# Side-chain preferences at an antibody interface with a DUF2283 protein

The target was a DUF2283 domain-containing protein from the Bacteroidota/Chlorobiota group, and the sequence used may represent a single domain of it. The binding site lay mostly on its strands and mixed acidic side chains with hydrophobic patches.

Target sequence: MKFNYDKETDALYINFIDEPGVDSFEMAPDYIVDVDATGRVLGLEVLNVKKKFNFDSIIFNSLPVKDVQFVGQPI

Starting antibody Fv: VH: EVQLVESGGGLVQPGGSLRLSCAASGFTFSDHEMHWVRQAPGKGLEWVAYINVGSGSTYYADSVKGRFTISADTSKNTAYLQMNSLRAEDTAVYYCARFAPPFLKFIRAALYWGQGTLVTVSS VL: DIQMTQSPSSLSASVGDRVTITCRASQSVGHVLAWYQQKPGKAPKLLIYSASTLHSGVPSRFSGSRSGTDFTLTISSLQPEDFATYYCQQGNSNPITFGQGTKVEIK

In silico complex, binder last:
Amino acid sequence: MKFNYDKETDALYINFIDEPGVDSFEMAPDYIVDVDATGRVLGLEVLNVKKKFNFDSIIFNSLPVKDVQFVGQPI
Amino acid sequence: EVQLVESGGGLVQPGGSLRLSCAASGFTFSDHEMHWVRQAPGKGLEWVAYINVGSGSTYYADSVKGRFTISADTSKNTAYLQMNSLRAEDTAVYYCARFAPPFLKFIRAALYWGQGTLVTVSS
Amino acid sequence: DIQMTQSPSSLSASVGDRVTITCRASQSVGHVLAWYQQKPGKAPKLLIYSASTLHSGVPSRFSGSRSGTDFTLTISSLQPEDFATYYCQQGNSNPITFGQGTKVEIK
């Protein structure tokens, strides 16, 4: 699972499955779901992120993660 | 601030060659796609080519395949368009444009444009 | 290649009018659709990306929407600075393609 943030567009792409998408739908304003041919959700793009939530901290509660990597420069 | 500055345009005869440069500043060059978009006098926008600067992946419009080559030099923060076998229909203003990072799925669009450089192909 | 068809090719309008420009894709482009404004002698300027998201600094009178393969740019109350040519652009599939443009002129 990858979290990709671009500060210029204030956009976050959350990648669940690393496969090519074929379509998309807006599940809510500024929330766009990336889907494959079978309707499987591949990822979620969130726009206008700073208006919606705060990145000061991320809390993992019982998440079965074996490794966490921070790539690129933090904001 | 992000800046894109094209250069290398001019008058050239059919069959000739020209190299356009796009000097980039104010952003991490290798994180983006660099595109060339052209506009013939009085006409609409026509996409030409892109390079994913980080991966080196390229793609070309059918009208220019085999004649034009896009490249990037990360040490100089510069994209290039080598134009060979030029034709009268290649006469246009050539813009370089910087797109959003390719990890964004729905923002494949030109956030910044250069001022353009005129290429005139005429005998 | 995905063909982007804009309509109308040109229109005349007065300051204060509501203006609607449409763009149809020949096949699905998802939400990978941008709108640009271009004035004579100038580079294009990004207005809208992701079909409906305003680029930073773009006035709120501009809006975009999607219905399937049909996309709409709306200017709710036309201002003197909005007389220009407008282009849609899909980025879902290579090659990237533009619509042919819509010229918005003073009535």

All structures and binding outcomes described here were predicted by computation, and none was measured. Numbering is sequential within each chain and follows no antibody convention. Each candidate was compared with its parent, the best design up to that point.

In the starting model, the third heavy-chain loop (CDR-H3) covered target residues between Asn4 and Tyr13 and made backbone hydrogen bonds to target Glu45. The first light-chain loop (CDR-L1) lay along target Asp23 to Glu26, while CDR-L2 and the adjacent framework met target Leu47 and Thr9.

## CDR-H3 and its border with CDR-L1

The first candidate changed heavy-chain phenylalanine 106 to serine and light-chain glycine 30 to arginine, and scored about level with the parent. Serine hydrogen-bonded to target Glu45 but gave up the ring's packing against Ser24, Ile32, Asp34 and Glu45. The arginine in CDR-L1 lay across target Val22 to Ser24 and formed a salt bridge with Asp34. These effects may have cancelled, and neither substitution was kept.

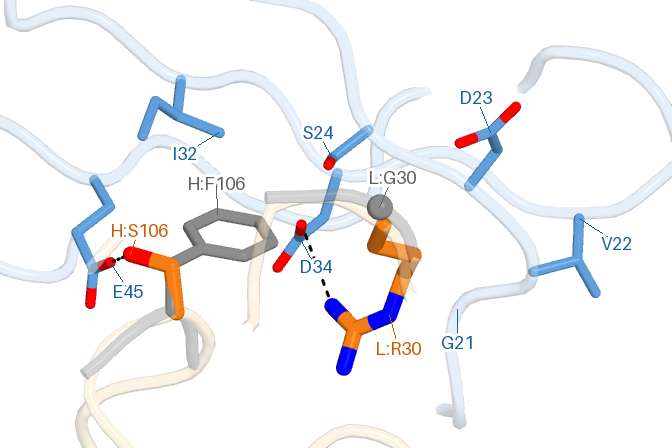
Heavy-chain phenylalanine 106 to serine and light-chain glycine 30 to arginine, with old side chains gray, new ones orange, and target residues including Ser24, Asp34 and Glu45 blue. The close-ups each come from a single predicted structure, whose polar contacts are dashed; a bond that most other predictions lack is treated as absent in the text.

Changing heavy-chain proline 101 to glutamate gave a predicted loss. The proline had rested against target Asp6, and the variant could not be placed reliably. Repulsion between neighboring carboxylates is a plausible contributor.

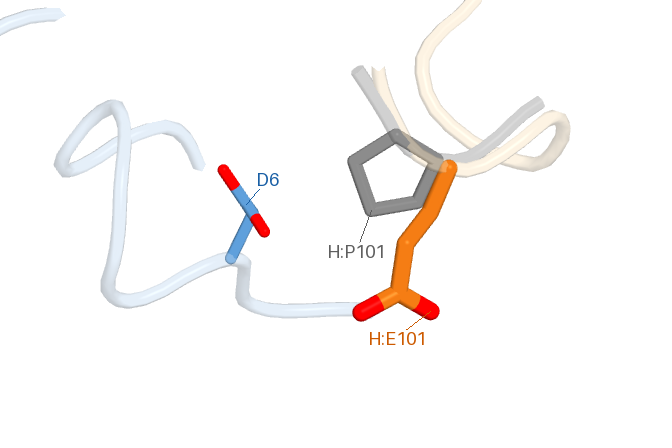
Heavy-chain proline 101 to glutamate beside target Asp6.

The substitution of heavy-chain leucine 104 to phenylalanine was disfavored by the calculation. Leucine had fitted among target Asp6, Ala11 and Glu45. No dependable arrangement emerged for the variant, so crowding by the larger, rigid ring is only an inference.

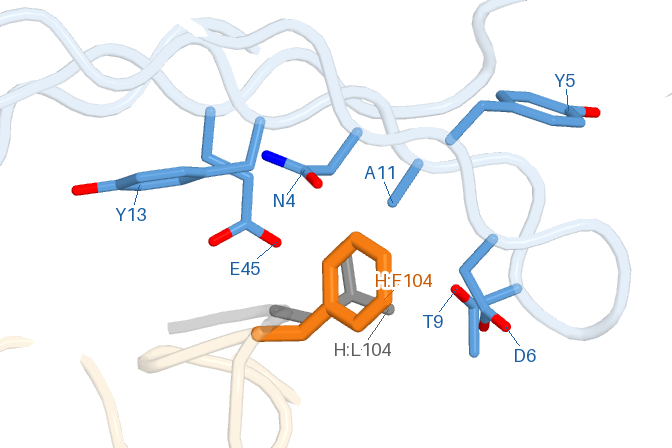
Heavy-chain leucine 104 to phenylalanine among target Asp6, Ala11 and Glu45.

Light-chain serine 28 to histidine, with light-chain glycine 30 to asparagine, left the score essentially unchanged. Histidine preserved the hydrogen bond to target Asp23, and asparagine added packing and a bond to the backbone of target Ser24. However, light-chain Arg66 in the framework lost its salt bridge to Asp23, perhaps offsetting these additions. The parent was retained.

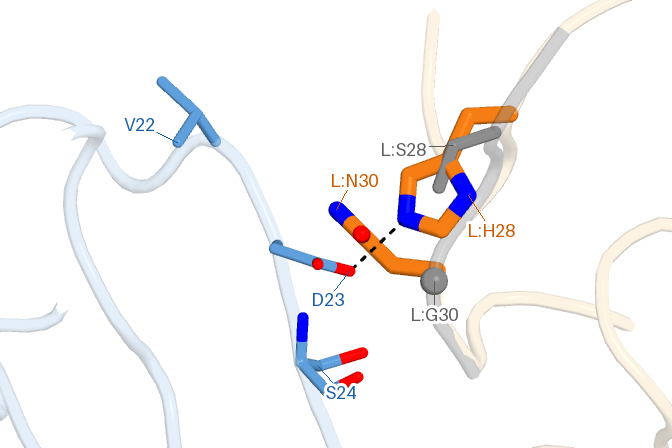
Light-chain serine 28 to histidine and glycine 30 to asparagine along target Val22, Asp23 and Ser24.

## The surface around target Asp6 and Thr9

With heavy-chain phenylalanine 103 to leucine and heavy-chain leucine 111 to aspartate, the modelled interface deteriorated sharply. In the parent, the phenylalanine covered target Asn4 to Asp6 and the leucine touched target Thr9. The candidate's geometry was uncertain. An aspartate near target Glu8 could be repulsive, but its effect could not be separated from removal of the ring.

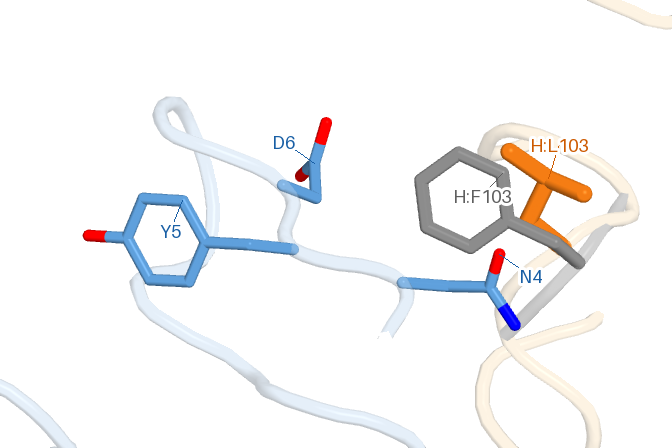
Heavy-chain phenylalanine 103 to leucine near target Asn4, Tyr5 and Asp6.

A candidate combining heavy-chain proline 101 to serine with heavy-chain isoleucine 107 to arginine was inferior by the score. The original residues had packed against target Asp6 and Thr9, respectively, and the new complex was not confidently modelled. Both replacements were more polar, and the result suggests that positive charge does not automatically help against an acidic site.

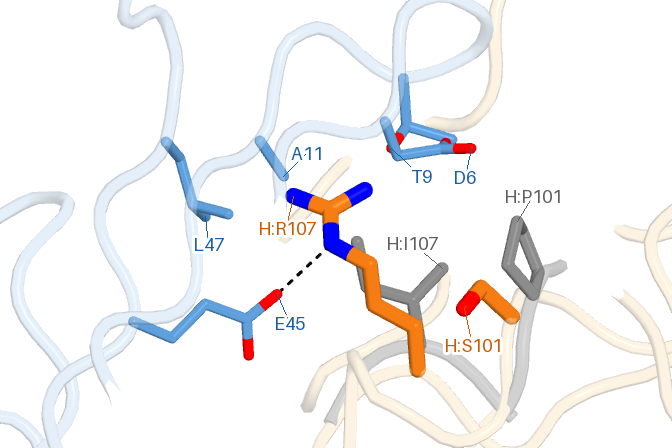
Heavy-chain proline 101 to serine and isoleucine 107 to arginine with target Asp6, Thr9 and Glu45.

Heavy-chain isoleucine 107 to leucine and light-chain serine 50 to glutamate together made little difference to the score. Leucine maintained the contact with target Thr9, while the CDR-L2 glutamate packed against target Leu47 but approached the like charge of Glu45. Heavy-chain Lys105 gained a hydrogen bond to target Tyr13 and a salt bridge to Asp34, although it and heavy-chain Phe106 lost their backbone bonds to Glu45. This apparent exchange was not carried forward.

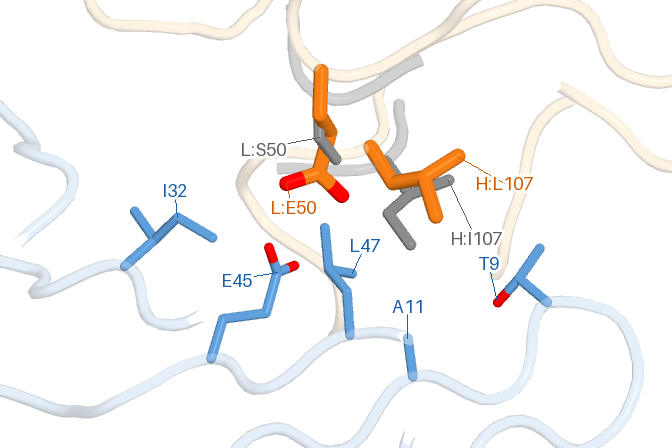
Heavy-chain isoleucine 107 to leucine and light-chain serine 50 to glutamate near target Thr9, Glu45 and Leu47.

Alone, heavy-chain isoleucine 107 to aspartate produced a predicted loss. There was no trustworthy model of what replaced the packing against target Thr9. A carboxylate is costly to shield from water, however, and this one would probably have lain near target Glu45.

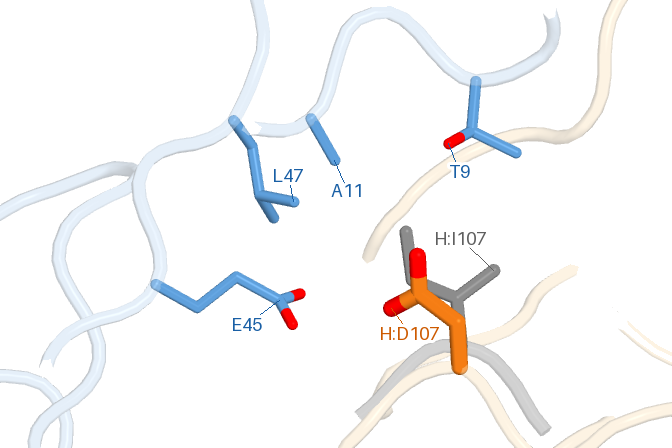
Heavy-chain isoleucine 107 to aspartate among target Thr9, Ala11, Glu45 and Leu47.

Heavy-chain isoleucine 107 to glutamine, paired with light-chain tyrosine 49 to phenylalanine, was disfavored by the calculation. Both the isoleucine and the framework tyrosine had touched target Thr9, and their replacements could not be positioned with confidence. The result fitted a preference for an aliphatic residue at heavy-chain 107, although the missing tyrosine hydroxyl might also have mattered.

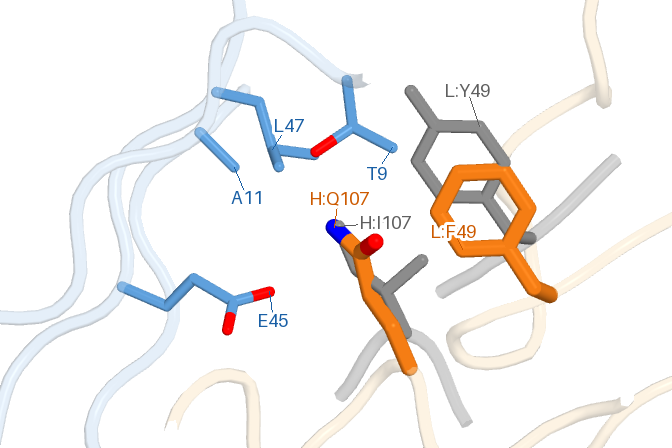
Heavy-chain isoleucine 107 to glutamine and light-chain tyrosine 49 to phenylalanine around target Thr9 and Leu47.

## The strands bearing target Asn4 and Asp23

Changing heavy-chain proline 101 to isoleucine and heavy-chain phenylalanine 103 to histidine gave neither a predicted gain nor a loss. Isoleucine still packed against target Asp6, suggesting that proline itself was dispensable. Histidine reached only target Asn4, and heavy-chain Leu104 lost contact with Glu45, while heavy-chain Lys105 acquired a salt bridge to target Asp34. Neither substitution was adopted.

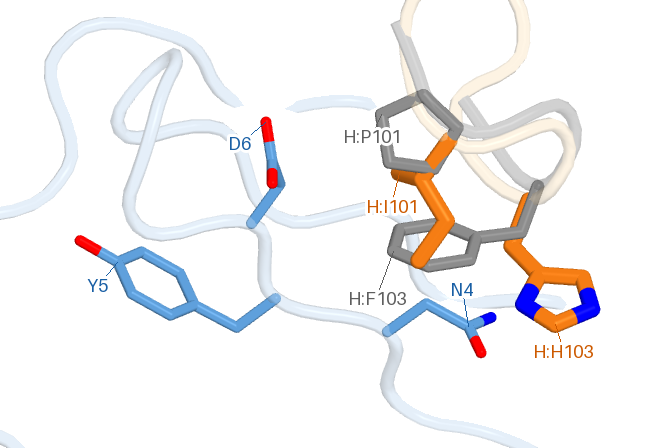
Heavy-chain proline 101 to isoleucine and phenylalanine 103 to histidine along target Asn4, Tyr5 and Asp6.

Light-chain glycine 30 to histidine with light-chain threonine 53 to valine was neutral by the score. Histidine lay along target Val22 to Ser24 and bonded to the Val22 backbone, but light-chain Ser28 lost its bond to Asp23. Valine preserved the CDR-L2 contact with target Leu47. The starting design remained the parent.

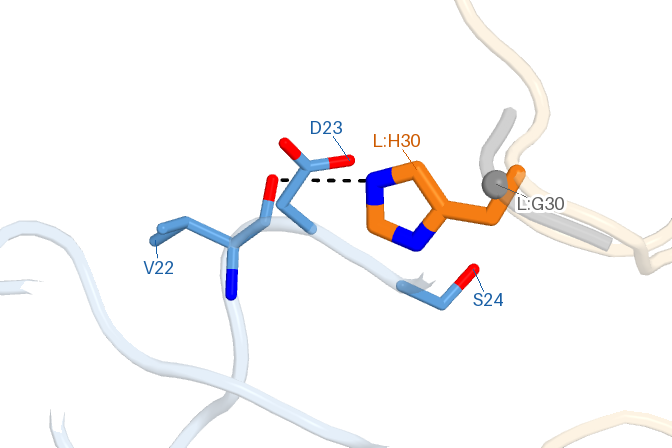
Light-chain glycine 30 to histidine beside target Val22, Asp23 and Ser24.

Heavy-chain phenylalanine 103 to arginine, together with heavy-chain leucine 104 to isoleucine, gave a predicted gain. Arginine kept the contact with target Asn4 and hydrogen-bonded to the Tyr5 backbone. Isoleucine still touched target Asp6 and Ala11 but exchanged Glu45 for Tyr5, and heavy-chain Lys105 formed its salt bridge with target Asp34. That bridge had also appeared in neutral candidates, so it was unlikely to be the whole explanation. Neither substitution could be credited separately, and both entered the new parent.

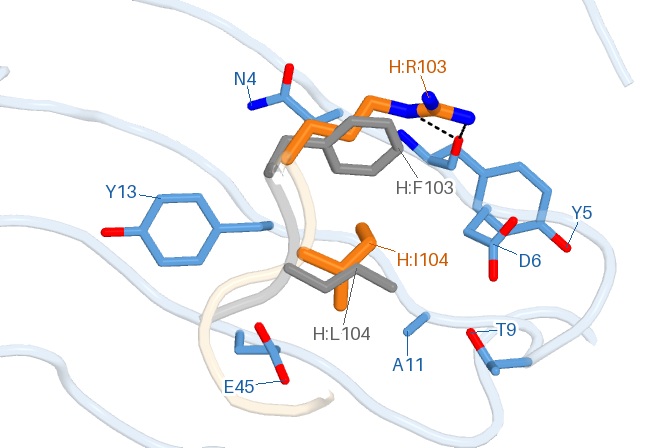
Heavy-chain phenylalanine 103 to arginine and leucine 104 to isoleucine with target Asn4, Tyr5, Asp6 and Ala11.

## The CDR-H3 tip near target Ala11 and Glu45

Heavy-chain isoleucine 104 to valine with light-chain serine 50 to tyrosine scored about the same as this parent and was set aside. The smaller valine lost target Tyr5, whereas the tyrosine added packing against target Ile32 and Leu47. Possibly offsetting that addition, heavy-chain Lys105 lost its salt bridge and light-chain His31 no longer touched target Phe25 or Ile32.

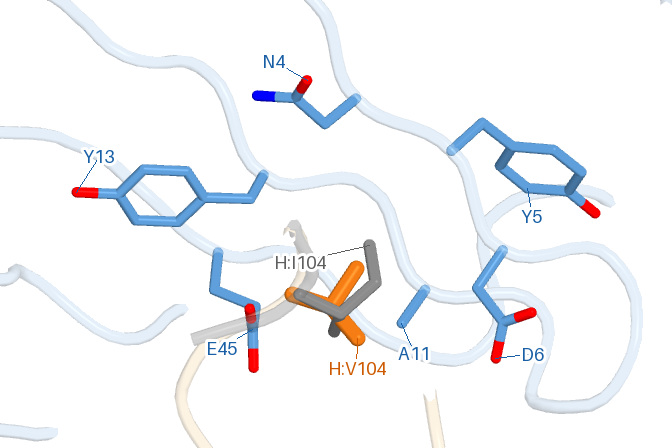
Heavy-chain isoleucine 104 to valine near target Tyr5, Asp6 and Ala11.

Combining heavy-chain lysine 105 to serine with light-chain glycine 30 to aspartate caused a large predicted loss. Lysine had lain against target Tyr13 and paired with Asp34, roles that serine is too short and uncharged to fill. The aspartate also introduced negative charge near target Asp23. Either could have contributed, and no reliable structure distinguished them.

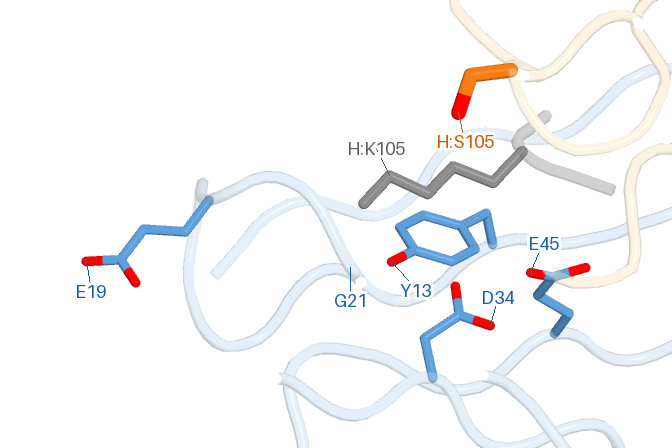
Heavy-chain lysine 105 to serine with target Tyr13, Glu19, Asp34 and Glu45.

The candidate carrying heavy-chain isoleucine 104 to tyrosine and heavy-chain leucine 111 to isoleucine was markedly inferior by the score. Its placement was uncertain, leaving the fate of the contacts with target Tyr5, Asp6, Thr9 and Ala11 unknown. As with phenylalanine, an aromatic ring at 104 may have been too bulky, though altered branching at 111 could also have been costly.

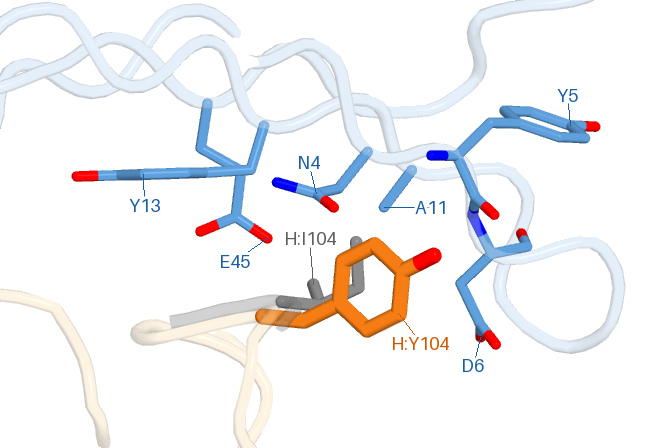
Heavy-chain isoleucine 104 to tyrosine among target Tyr5, Asp6, Ala11 and Tyr13.

With the single substitution of heavy-chain isoleucine 104 to asparagine, the modelled interface improved. Where isoleucine had only packed, asparagine hydrogen-bonded to the backbones of target Asn4 and Ala11 and to Glu45. Its compact amide, both donor and acceptor, appeared to satisfy polar groups that a hydrocarbon could merely cover. Heavy-chain Phe106 and Ile107 gained contacts with target Tyr13 and Ala11, respectively, although heavy-chain Arg103 lost its bond to Tyr5. This candidate became the parent.

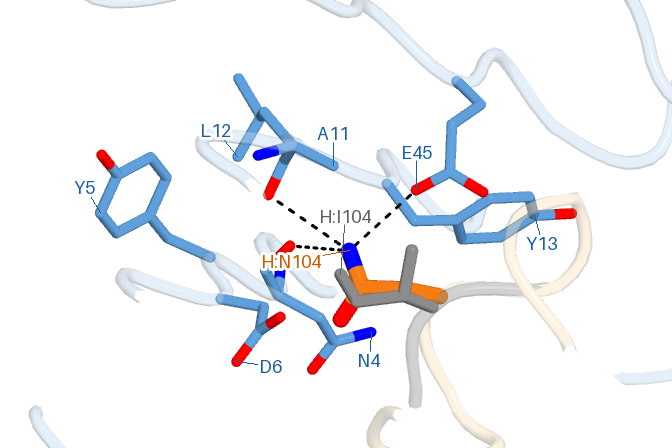
Heavy-chain isoleucine 104 to asparagine with target Asn4, Ala11 and Glu45.

## Patches shared by the two chains

Heavy-chain phenylalanine 106 to leucine and light-chain histidine 31 to tyrosine were together strongly favored by the calculation, and both were carried forward. Leucine retained packing against target Ser24, Ile32, Asp34 and Glu45 but lost Tyr13. Tyrosine, like histidine, lay against target Phe25, Glu26 and Ile32, and both positions kept their backbone hydrogen bonds.

Nearby, heavy-chain Ile107 exchanged target Thr9 for Glu45, the backbone of light-chain Gly30 bonded to target Asp23, and light-chain Ser50 met target Leu47. The loops may have settled more closely, but these modest changes did not fully explain the size of the gain or identify which substitution supplied it.

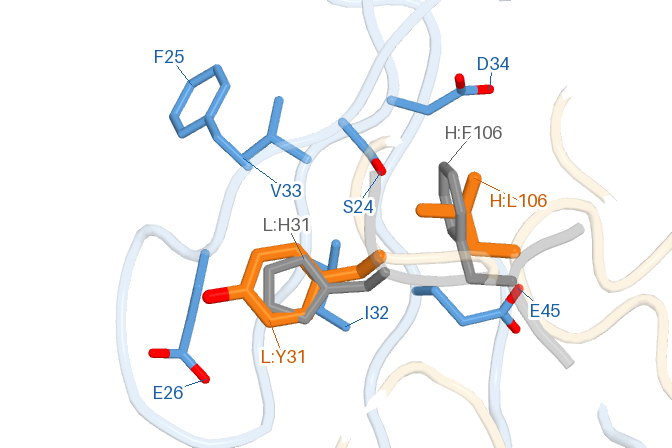
Heavy-chain phenylalanine 106 to leucine and light-chain histidine 31 to tyrosine around target Ser24, Phe25, Glu26 and Ile32.

Heavy-chain leucine 111 to glutamine with light-chain tyrosine 49 to methionine brought a large predicted loss, and the parent was kept. Both replacements still touched target Thr9. However, glutamine lost the leucine's packing against target Glu8, and methionine lacked the hydrogen bond that tyrosine made to the Thr9 backbone in this parent. Light-chain Ser50 also separated from target Leu47. Contact with Thr9 alone thus seemed insufficient.

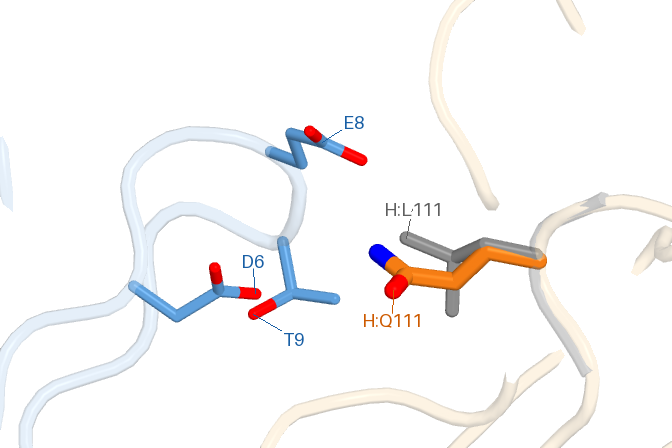
Heavy-chain leucine 111 to glutamine near target Asp6, Glu8 and Thr9.

## The interface as a whole

The best design carried heavy-chain Arg103, Asn104 and Leu106 and light-chain Tyr31. It was far superior to the starting Fv by the score, and its interface was predicted with confidence.

Final sequence: VH: EVQLVESGGGLVQPGGSLRLSCAASGFTFSDHEMHWVRQAPGKGLEWVAYINVGSGSTYYADSVKGRFTISADTSKNTAYLQMNSLRAEDTAVYYCARFAPPRNKLIRAALYWGQGTLVTVSS VL: DIQMTQSPSSLSASVGDRVTITCRASQSVGYVLAWYQQKPGKAPKLLIYSASTLHSGVPSRFSGSRSGTDFTLTISSLQPEDFATYYCQQGNSNPITFGQGTKVEIK

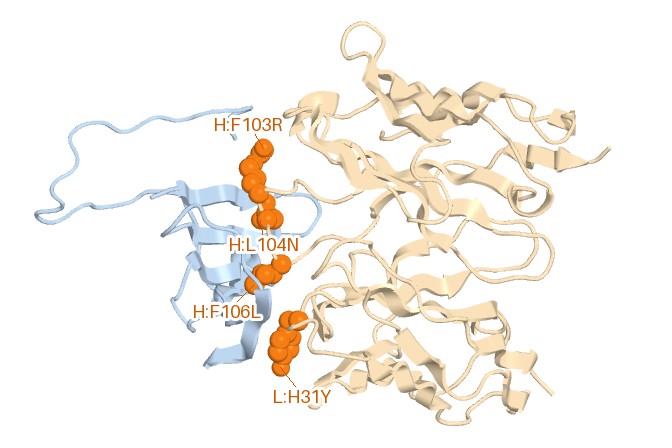
The final complex, with the target pale blue, the antibody pale orange and side chains that differ from the start shown as orange spheres.

The predictions favored an interface centered on CDR-H3. Heavy-chain 104 did best as a compact hydrogen-bonding asparagine, beside Arg103 against target Asn4 and a long, positive Lys105 reaching target Asp34. Nonpolar residues suited heavy-chain 101 and 107. Heavy-chain Leu106 and light-chain Tyr31 were favored as a pair around target Ile32. The calculations also supported keeping heavy-chain Leu111 and light-chain Tyr49 at the target's Glu8 and Thr9 loop, although these residues, like Lys105, were never changed alone.

The predictions argued against aromatic bulk at heavy-chain 104 and negative charge at heavy-chain 101 or 107, and, less directly, against other polar residues at those latter two positions. No candidate with a larger residue at light-chain 30 gave a predicted gain, so added contacts there did not by themselves make a better design.